# Mutating the binding loops of a nanobody against a PIN domain protein

The starting design was a nanobody (VHH) of 121 residues that could not be placed reliably on its target, a PIN domain-containing protein from Alphaproteobacteria. All structures and binding effects described here came from computation, not from measurement.

Target sequence: MNPVLLDTHAWVWATFESRRLSPLARAALSTAESVCLSAISFYEITRKAALGQWPEMVDRLGELPALLVEQQGREIALDGVACRLAGTLAWDHRDPFDRIIAAVALTTAMPLVSADPAFDALRGPYPAFTRLW

Starting nanobody sequence: EVQLVESGGGVVQPGGSLRLSCAASGFTFRLFSMSWVRQAPGKGPEWVSWIGGSGSSTFYADSVKGRFTISRDNSKNTLYLQMNSLRPEDTALYYCARDSPLKPLIDPGYSSQGTLVTVSS

The predicted pose of the binder on its target:
Amino acid sequence: MNPVLLDTHAWVWATFESRRLSPLARAALSTAESVCLSAISFYEITRKAALGQWPEMVDRLGELPALLVEQQGREIALDGVACRLAGTLAWDHRDPFDRIIAAVALTTAMPLVSADPAFDALRGPYPAFTRLW
Amino acid sequence: EVQLVESGGGVVQPGGSLRLSCAASGFTFRLFSMSWVRQAPGKGPEWVSWIGGSGSSTFYADSVKGRFTISRDNSKNTLYLQMNSLRPEDTALYYCARDSPLKPLIDPGYSSQGTLVTVSS
Repeated sequence: MNPVLLDTHAWVWATFESRRLSPLARAALSTAESVCLSAISFYEITRKAALGQWPEMVDRLGELPALLVEQQGREIALDGVACRLAGTLAWDHRDPFDRIIAAVALTTAMPLVSADPAFDALRGPYPAFTRLW
Repeated sequence: EVQLVESGGGVVQPGGSLRLSCAASGFTFRLFSMSWVRQAPGKGPEWVSWIGGSGSSTFYADSVKGRFTISRDNSKNTLYLQMNSLRPEDTALYYCARDSPLKPLIDPGYSSQGTLVTVSS
């Protein structure tokens, strides 16, 4: 079993609203050796909640890193190598959180659990990239 | 420490009713969707019902739809299962779980917790 990386929404759903996961995503998460989340996902959640863009998460903010620990998940620290790659990805996708998450998946060689088919465009320039949904 | 303690099981006649409770502690209950799962003697676990964190969304297995009602009281950190029109095939050990594919949430113990429901004449 290999580790998998979750994008931000996939982690929120797996934690709080697991019925929103696809059958393949649910199976991948239940059998993975480890479940990983980029530190940028905690920033994305809290920033969007503060801006009023993710109101259902406002009441959930105080527990986020502790929940990942409870899940025996692994937080992937954000480093300059991943950030530099995110800024230069051969991908016409402007969301900085998604670009950072993609760069983390590439630098760690982990498949990405994500409902967003926009990530599939990465398979051209980065043939080893995999999205599970 | 996360704890889920089930109660309310017992012996009832076919057509009878029971209300199961699940007392939660050690986590912020209102944030998590919850499920009831049952395990009949000699069988594997069977998912019964699901409720979202706010209580506004519910789902049921076809075998119990229309007879069972899942609910929660977030002020009391308690999950409920109202079971009506009980049948002998509902006989099982019932337990509650947070509904998530993530470890350790996906491997509840079958023999360590639960409340037994026996439906027989």

Each round introduced one or two mutations into the template, meaning the best design up to that point, and the variant was compared with that template. Residues are numbered sequentially along each chain, not by an antibody scheme.

## CDR3 and CDR1

Round 1 introduced p.Ser100Asp into the nanobody's third binding loop, CDR3, and predicted binding was weaker. The mutation exchanged a small, neutral hydroxyl for a negatively charged carboxylate. Neither design had a dependable position on the target, so the loss could not be traced to a contact.

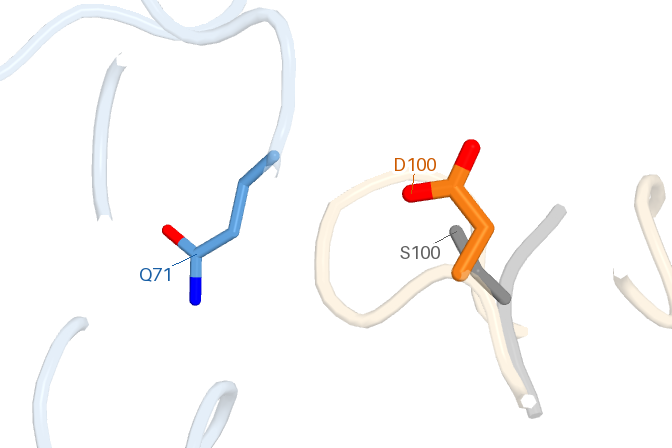
The p.Ser100Asp site near target Gln71, with the template laid onto the variant's pose, the old side chain in gray, the new one in orange and the target in blue. The close-ups each come from a single predicted structure, whose polar contacts are dashed; only those that persist from model to model count as bonds in the text.

Round 2 paired p.Phe32Pro with p.Ser33His in CDR1, and the predicted effect was negative. Proline removed an aromatic ring and restricted the backbone, while histidine added bulk next door. The binding mode remained uncertain, and the effects of the two mutations could not be separated.

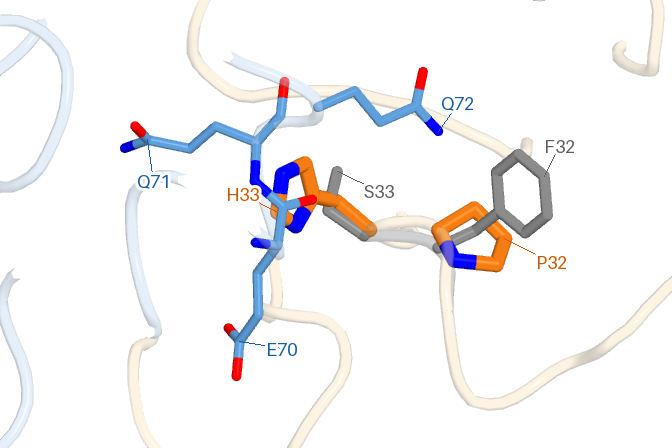
Mutations p.Phe32Pro and p.Ser33His with target Glu70, Gln71 and Gln72, the template superposed on the variant's pose.

With p.Asp99Ser in round 3, computed binding went down. CDR3 lost a negative charge, but without a trustworthy complex for either design, no lost partner could be identified.

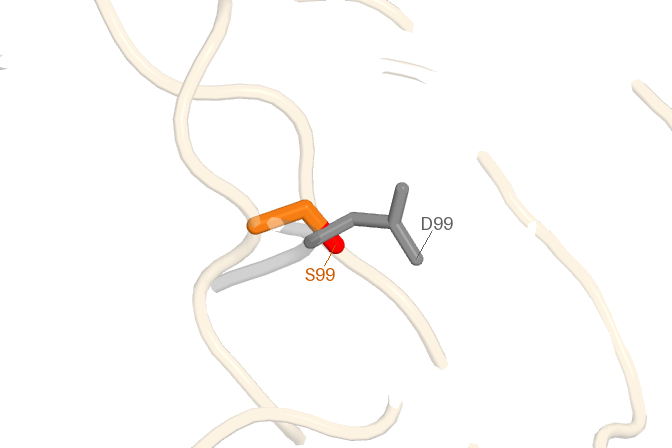
The p.Asp99Ser site, with the template laid onto the variant's pose and no target residue near enough to draw.

In round 4, p.Ser100Met gave a poorer predicted binder. A long, flexible, nonpolar side chain in place of the CDR3 serine left the nanobody's placement unresolved, so contacts offered no explanation.

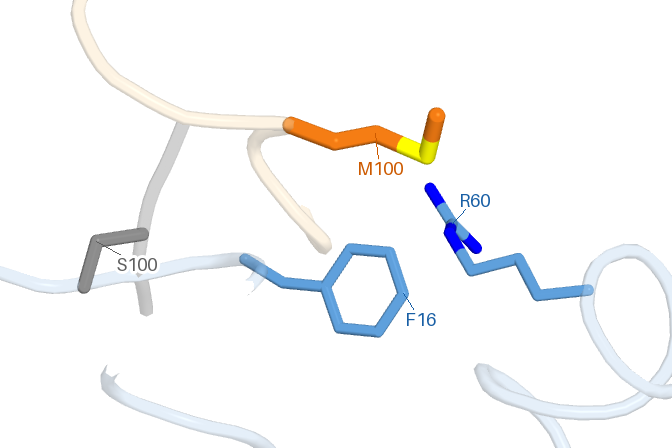
Mutation p.Ser100Met with target Phe16 and Arg60, the template superposed on the variant's pose.

Round 5 combined p.Ser100Asn and p.Leu102Ile, and predicted binding was weaker. One mutation put an amide in place of a hydroxyl, and the other reshaped a hydrophobic side chain further along CDR3. No reliable arrangement emerged, and the starting design remained the template.

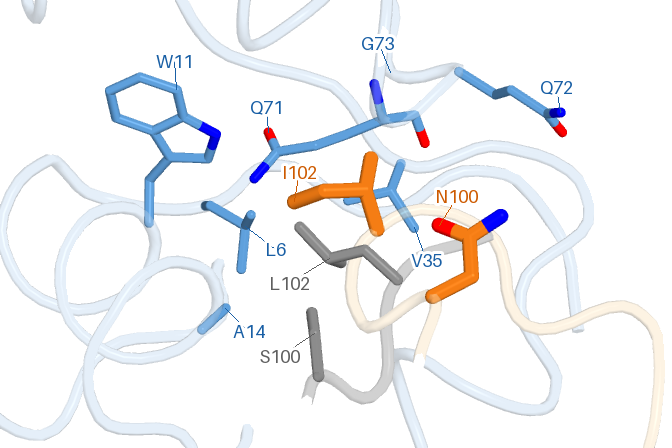
Mutations p.Ser100Asn and p.Leu102Ile among target residues including Trp11, Ala14, Val35 and Gln71.

Round 6 made p.Leu102Ile alone, and computed binding went up. The nanobody now adopted a well-defined position, with Ile102 resting against target Ala14, Leu29 and Gln71, all in helices, and Val35, in a strand. Isoleucine is the same size as leucine but branches closer to the backbone, so the gain probably reflected a better fit to this largely nonpolar patch or a steadier loop. The comparison also implicated Asn100 in the loss seen in round 5. The variant became the template.

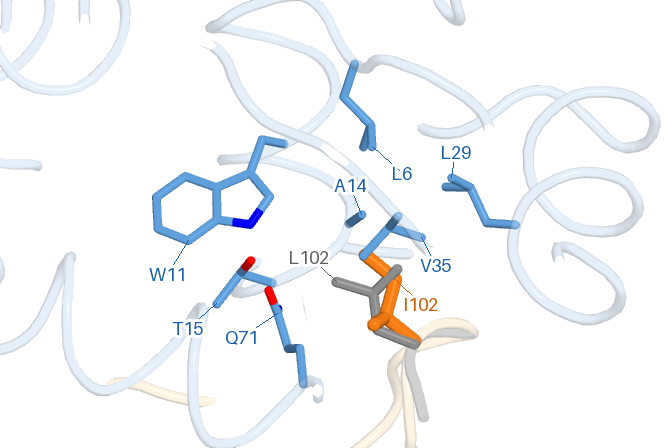
Mutation p.Leu102Ile among target residues including Ala14, Leu29, Val35 and Gln71.

## The loops facing target Ala14, Phe16 and Glu70

Round 7 applied p.Ser100Asp to the new template, and the predicted effect was strongly negative. Nanobody Ser100 had formed a hydrogen bond to the backbone of target Ala14, whereas the aspartate variant could no longer be placed with confidence. Since aspartate, methionine and asparagine had all fared poorly here, the position seemed to need a small hydrogen-bonding group able to lie close to the target's main chain.

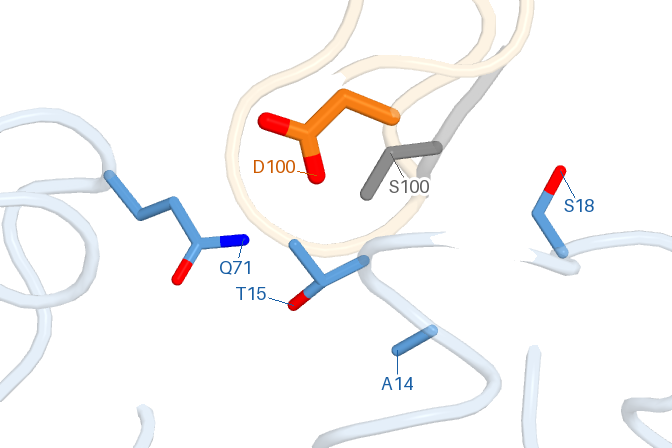
Mutation p.Ser100Asp with target Ala14, Thr15, Ser18 and Gln71.

Round 8 brought p.Leu31Val and p.Ser33Asp into CDR1, and predicted binding was essentially unchanged. Like the leucine before it, Val31 lay against target Phe16 and Arg60, but its backbone hydrogen bond to Arg60 was gone. Ser33 had bonded to the backbone of target Phe16 through both its main chain and its side chain, while Asp33 only grazed Phe16, Glu17 and Ser18. Elsewhere, nanobody Trp47 lost its packing against target Arg19, as did Ile102 against target Leu29. The contacts did not explain why these losses cost so little. Neither mutation was kept.

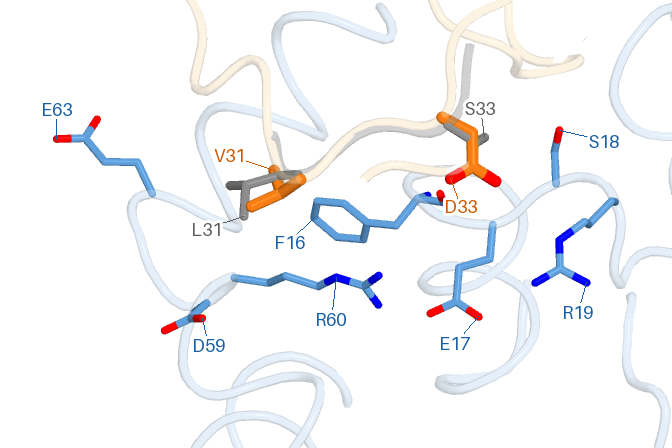
Mutations p.Leu31Val and p.Ser33Asp beside target residues including Phe16, Glu17, Ser18 and Arg60.

After p.Arg98His in round 9, computed binding went down sharply. Arg98, at the base of CDR3, had made a salt bridge with target Glu70, and the histidine variant had no dependable binding mode. Histidine is shorter and mostly uncharged, which makes it a poor substitute in such a pair. An arginine at this position can also support the shape of the loop, however, so the salt bridge need not have been the cause.

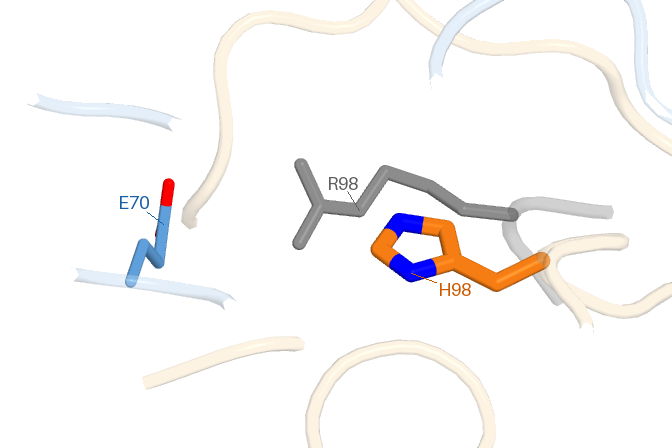
Mutation p.Arg98His with target Glu70.

## CDR1 and CDR2 along target Phe16 to Arg20

Round 10 joined p.Ser33Gly in CDR1 with p.Gly53Ser in CDR2, and the result was a better predicted binder. Gly33 gave up the serine's side-chain hydrogen bond but kept the main-chain bond to target Phe16. Where Gly53 had only brushed target Glu17, Ser53 bonded to that loop residue through both backbone and side chain, and also formed a hydrogen bond to target Arg60. A salt bridge appeared as well between nanobody Asp99 and target Arg19.

A hydroxyl can both donate and accept hydrogen bonds, which plausibly suited a site between an acidic and a basic residue. Neither mutation was tested alone, so the credit belonged to the pair, and both were carried forward.

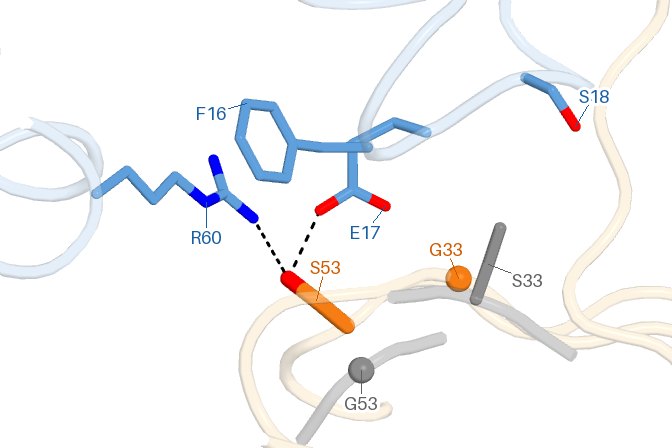
Mutations p.Ser33Gly and p.Gly53Ser with target Phe16, Glu17, Ser18 and Arg60.

In round 11, p.Ser57Gln in CDR2 had a positive predicted effect. The serine had made no consistent contact with the target, whereas glutamine just reached Arg20, in a target helix. Nanobody Phe32 also gained packing against target Thr15. The longer polar side chain may have extended the edge of the interface, although so light a contact gave only a partial explanation. Gln57 entered the template.

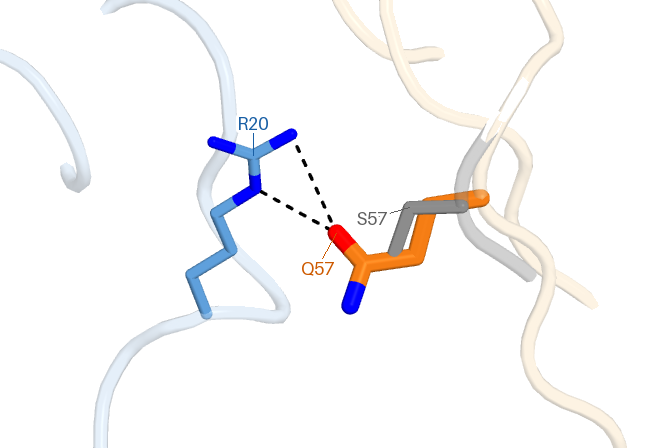
Mutation p.Ser57Gln with target Arg20.

Round 12 introduced p.Gly52Ser into the same loop, and predicted binding was stronger. Residue 52 made only glancing contact with target Glu17 both before and after, so the contacts did not account for the gain. One possibility was that serine, which allows fewer backbone conformations than glycine, steadied CDR2. The mutation was retained.

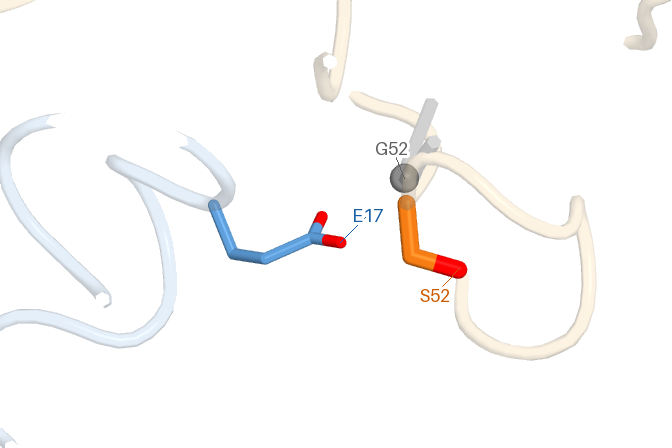
Mutation p.Gly52Ser with target Glu17.

## The beginning of CDR3

Round 13 tested p.Ser100Asp on this updated template, and the variant was a much poorer predicted binder. As in round 7, the serine had been hydrogen-bonded to the backbone of target Ala14, and its replacement left the complex ill-defined. The intervening changes in CDR1 and CDR2 evidently did not compensate. A carboxylate is larger than a hydroxyl, cannot donate a hydrogen bond and is costly to strip of water, any of which could have mattered here.

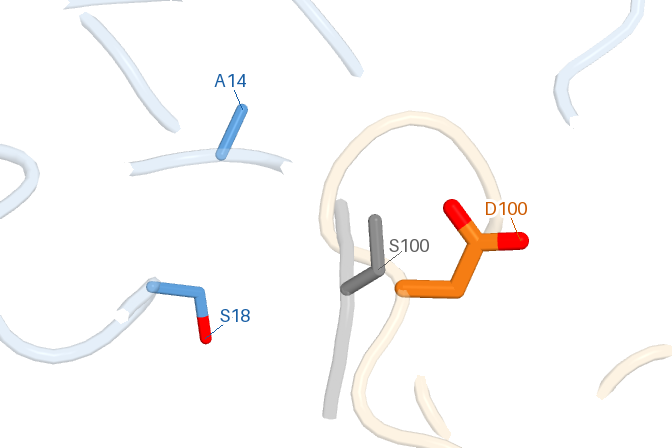
Mutation p.Ser100Asp with target Ala14 and Ser18.

For p.Arg98Gly in round 14, the predicted effect was large and negative. In this template Arg98 no longer held a persistent contact with the target, yet without its side chain the nanobody lost its defined position. Loss of the Glu70 salt bridge therefore could not explain both this result and that of histidine. A structural role, with arginine helping to hold CDR3 in shape, was the more consistent inference.

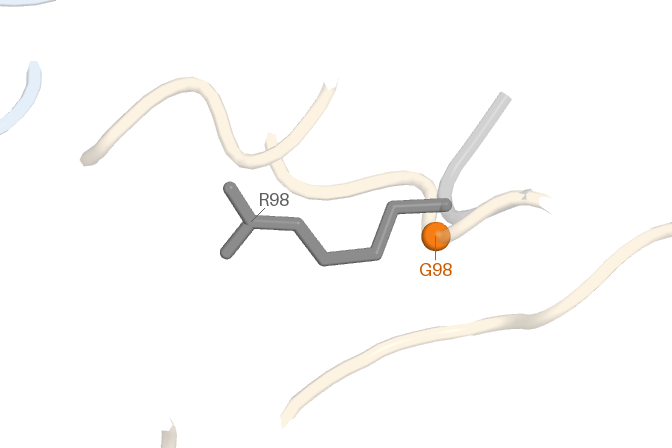
The p.Arg98Gly site, with the variant laid onto the template's pose and no target residue near enough to draw.

## CDR1 opposite target Phe16

Round 15 made p.Phe32Val, and computed binding went down steeply. The nanobody's phenylalanine had packed against Phe16 in a target helix, and with valine no reliable complex was obtained. Valine is hydrophobic but short and branched, which suggested that the site needed the reach or flat surface of the ring as well as its nonpolar character.

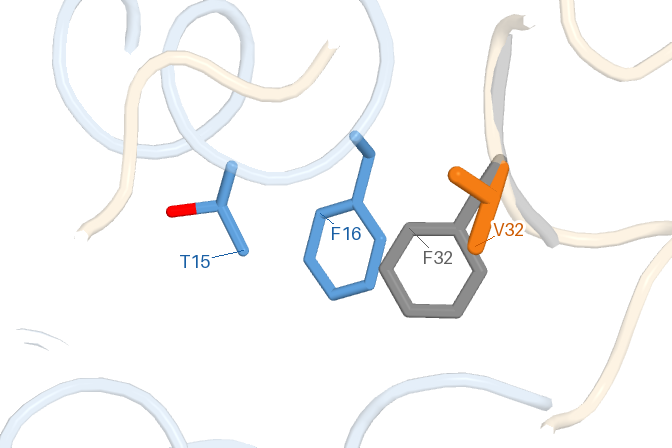
Mutation p.Phe32Val with target Thr15 and Phe16, the variant superposed on the template's pose.

With p.Phe32Ser in round 16, predicted binding was far weaker. A small polar side chain replaced the ring that had met target Phe16, and the nanobody's placement again became uncertain. Valine and serine differ in polarity but fared alike, pointing to the missing ring as the likely common cause, whether through its target contact or its support of CDR1. The template was left as it was.

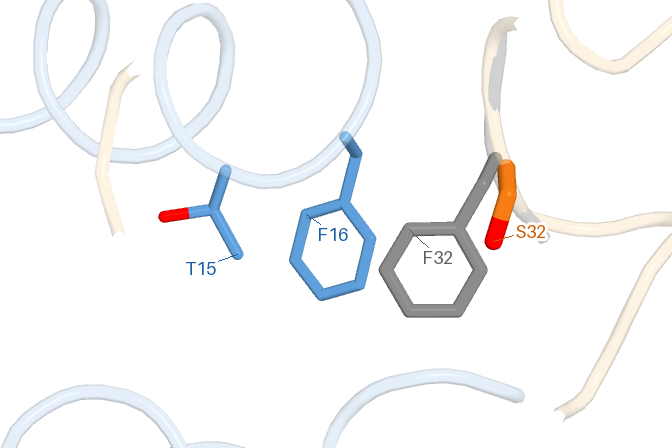
Mutation p.Phe32Ser with target Thr15 and Phe16, the variant superposed on the template's pose.

## The interface as a whole

The best design was the template established in round 12, carrying p.Ser33Gly, p.Gly52Ser, p.Gly53Ser, p.Ser57Gln and p.Leu102Ile. It was a far better predicted binder than the starting design, and its interface was modelled with confidence.

Final nanobody sequence: EVQLVESGGGVVQPGGSLRLSCAASGFTFRLFGMSWVRQAPGKGPEWVSWISSSGSQTFYADSVKGRFTISRDNSKNTLYLQMNSLRPEDTALYYCARDSPIKPLIDPGYSSQGTLVTVSS

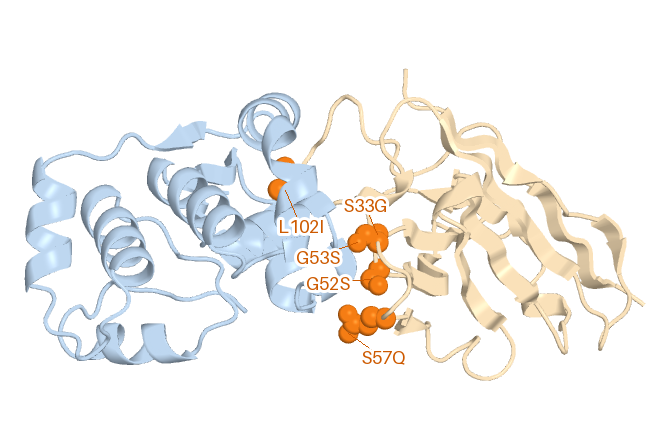
The whole final complex, with the target in pale blue, the nanobody in pale orange and the side chains that differ from the start as orange spheres.

In CDR3, the predictions favored closely fitted nonpolar residues next to specific polar ones. Ile102 occupied the patch formed by target Ala14, Leu29, Val35 and Gln71, and Pro101 lay against target Leu21, Arg26 and Leu29. Ser100 bonded to the backbone of target Ala14. Asp99 supplied a negative charge for salt bridges with target Arg19 and Arg26, while its backbone bonded to Ser18. Target Arg19 was also covered by the nanobody's aromatic Trp47, Trp50 and Phe59, which were never varied.

In CDR1, they favored the aromatic Phe32 against target Phe16, with Gly33 bonded to the same residue's backbone. Nanobody Leu31 packed against target Asp59 and Arg60, and Arg30 formed a salt bridge with Asp59. In CDR2, they favored neutral polar side chains facing the target's charges: Ser52 near Glu17, Ser53 (introduced with Gly33) between Glu17 and Arg60, and Gln57, which in the final model made a hydrogen bond to Arg20.

The changes to avoid, according to the predictions, were a larger or charged residue at nanobody position 100, loss of the ring at 32, removal of the acid at 99 (tested only in the starting design) and replacement of Arg98, even where it made no lasting target contact. With those residues preserved, the predictions favored modest adjustments of shape and hydrogen bonding around them.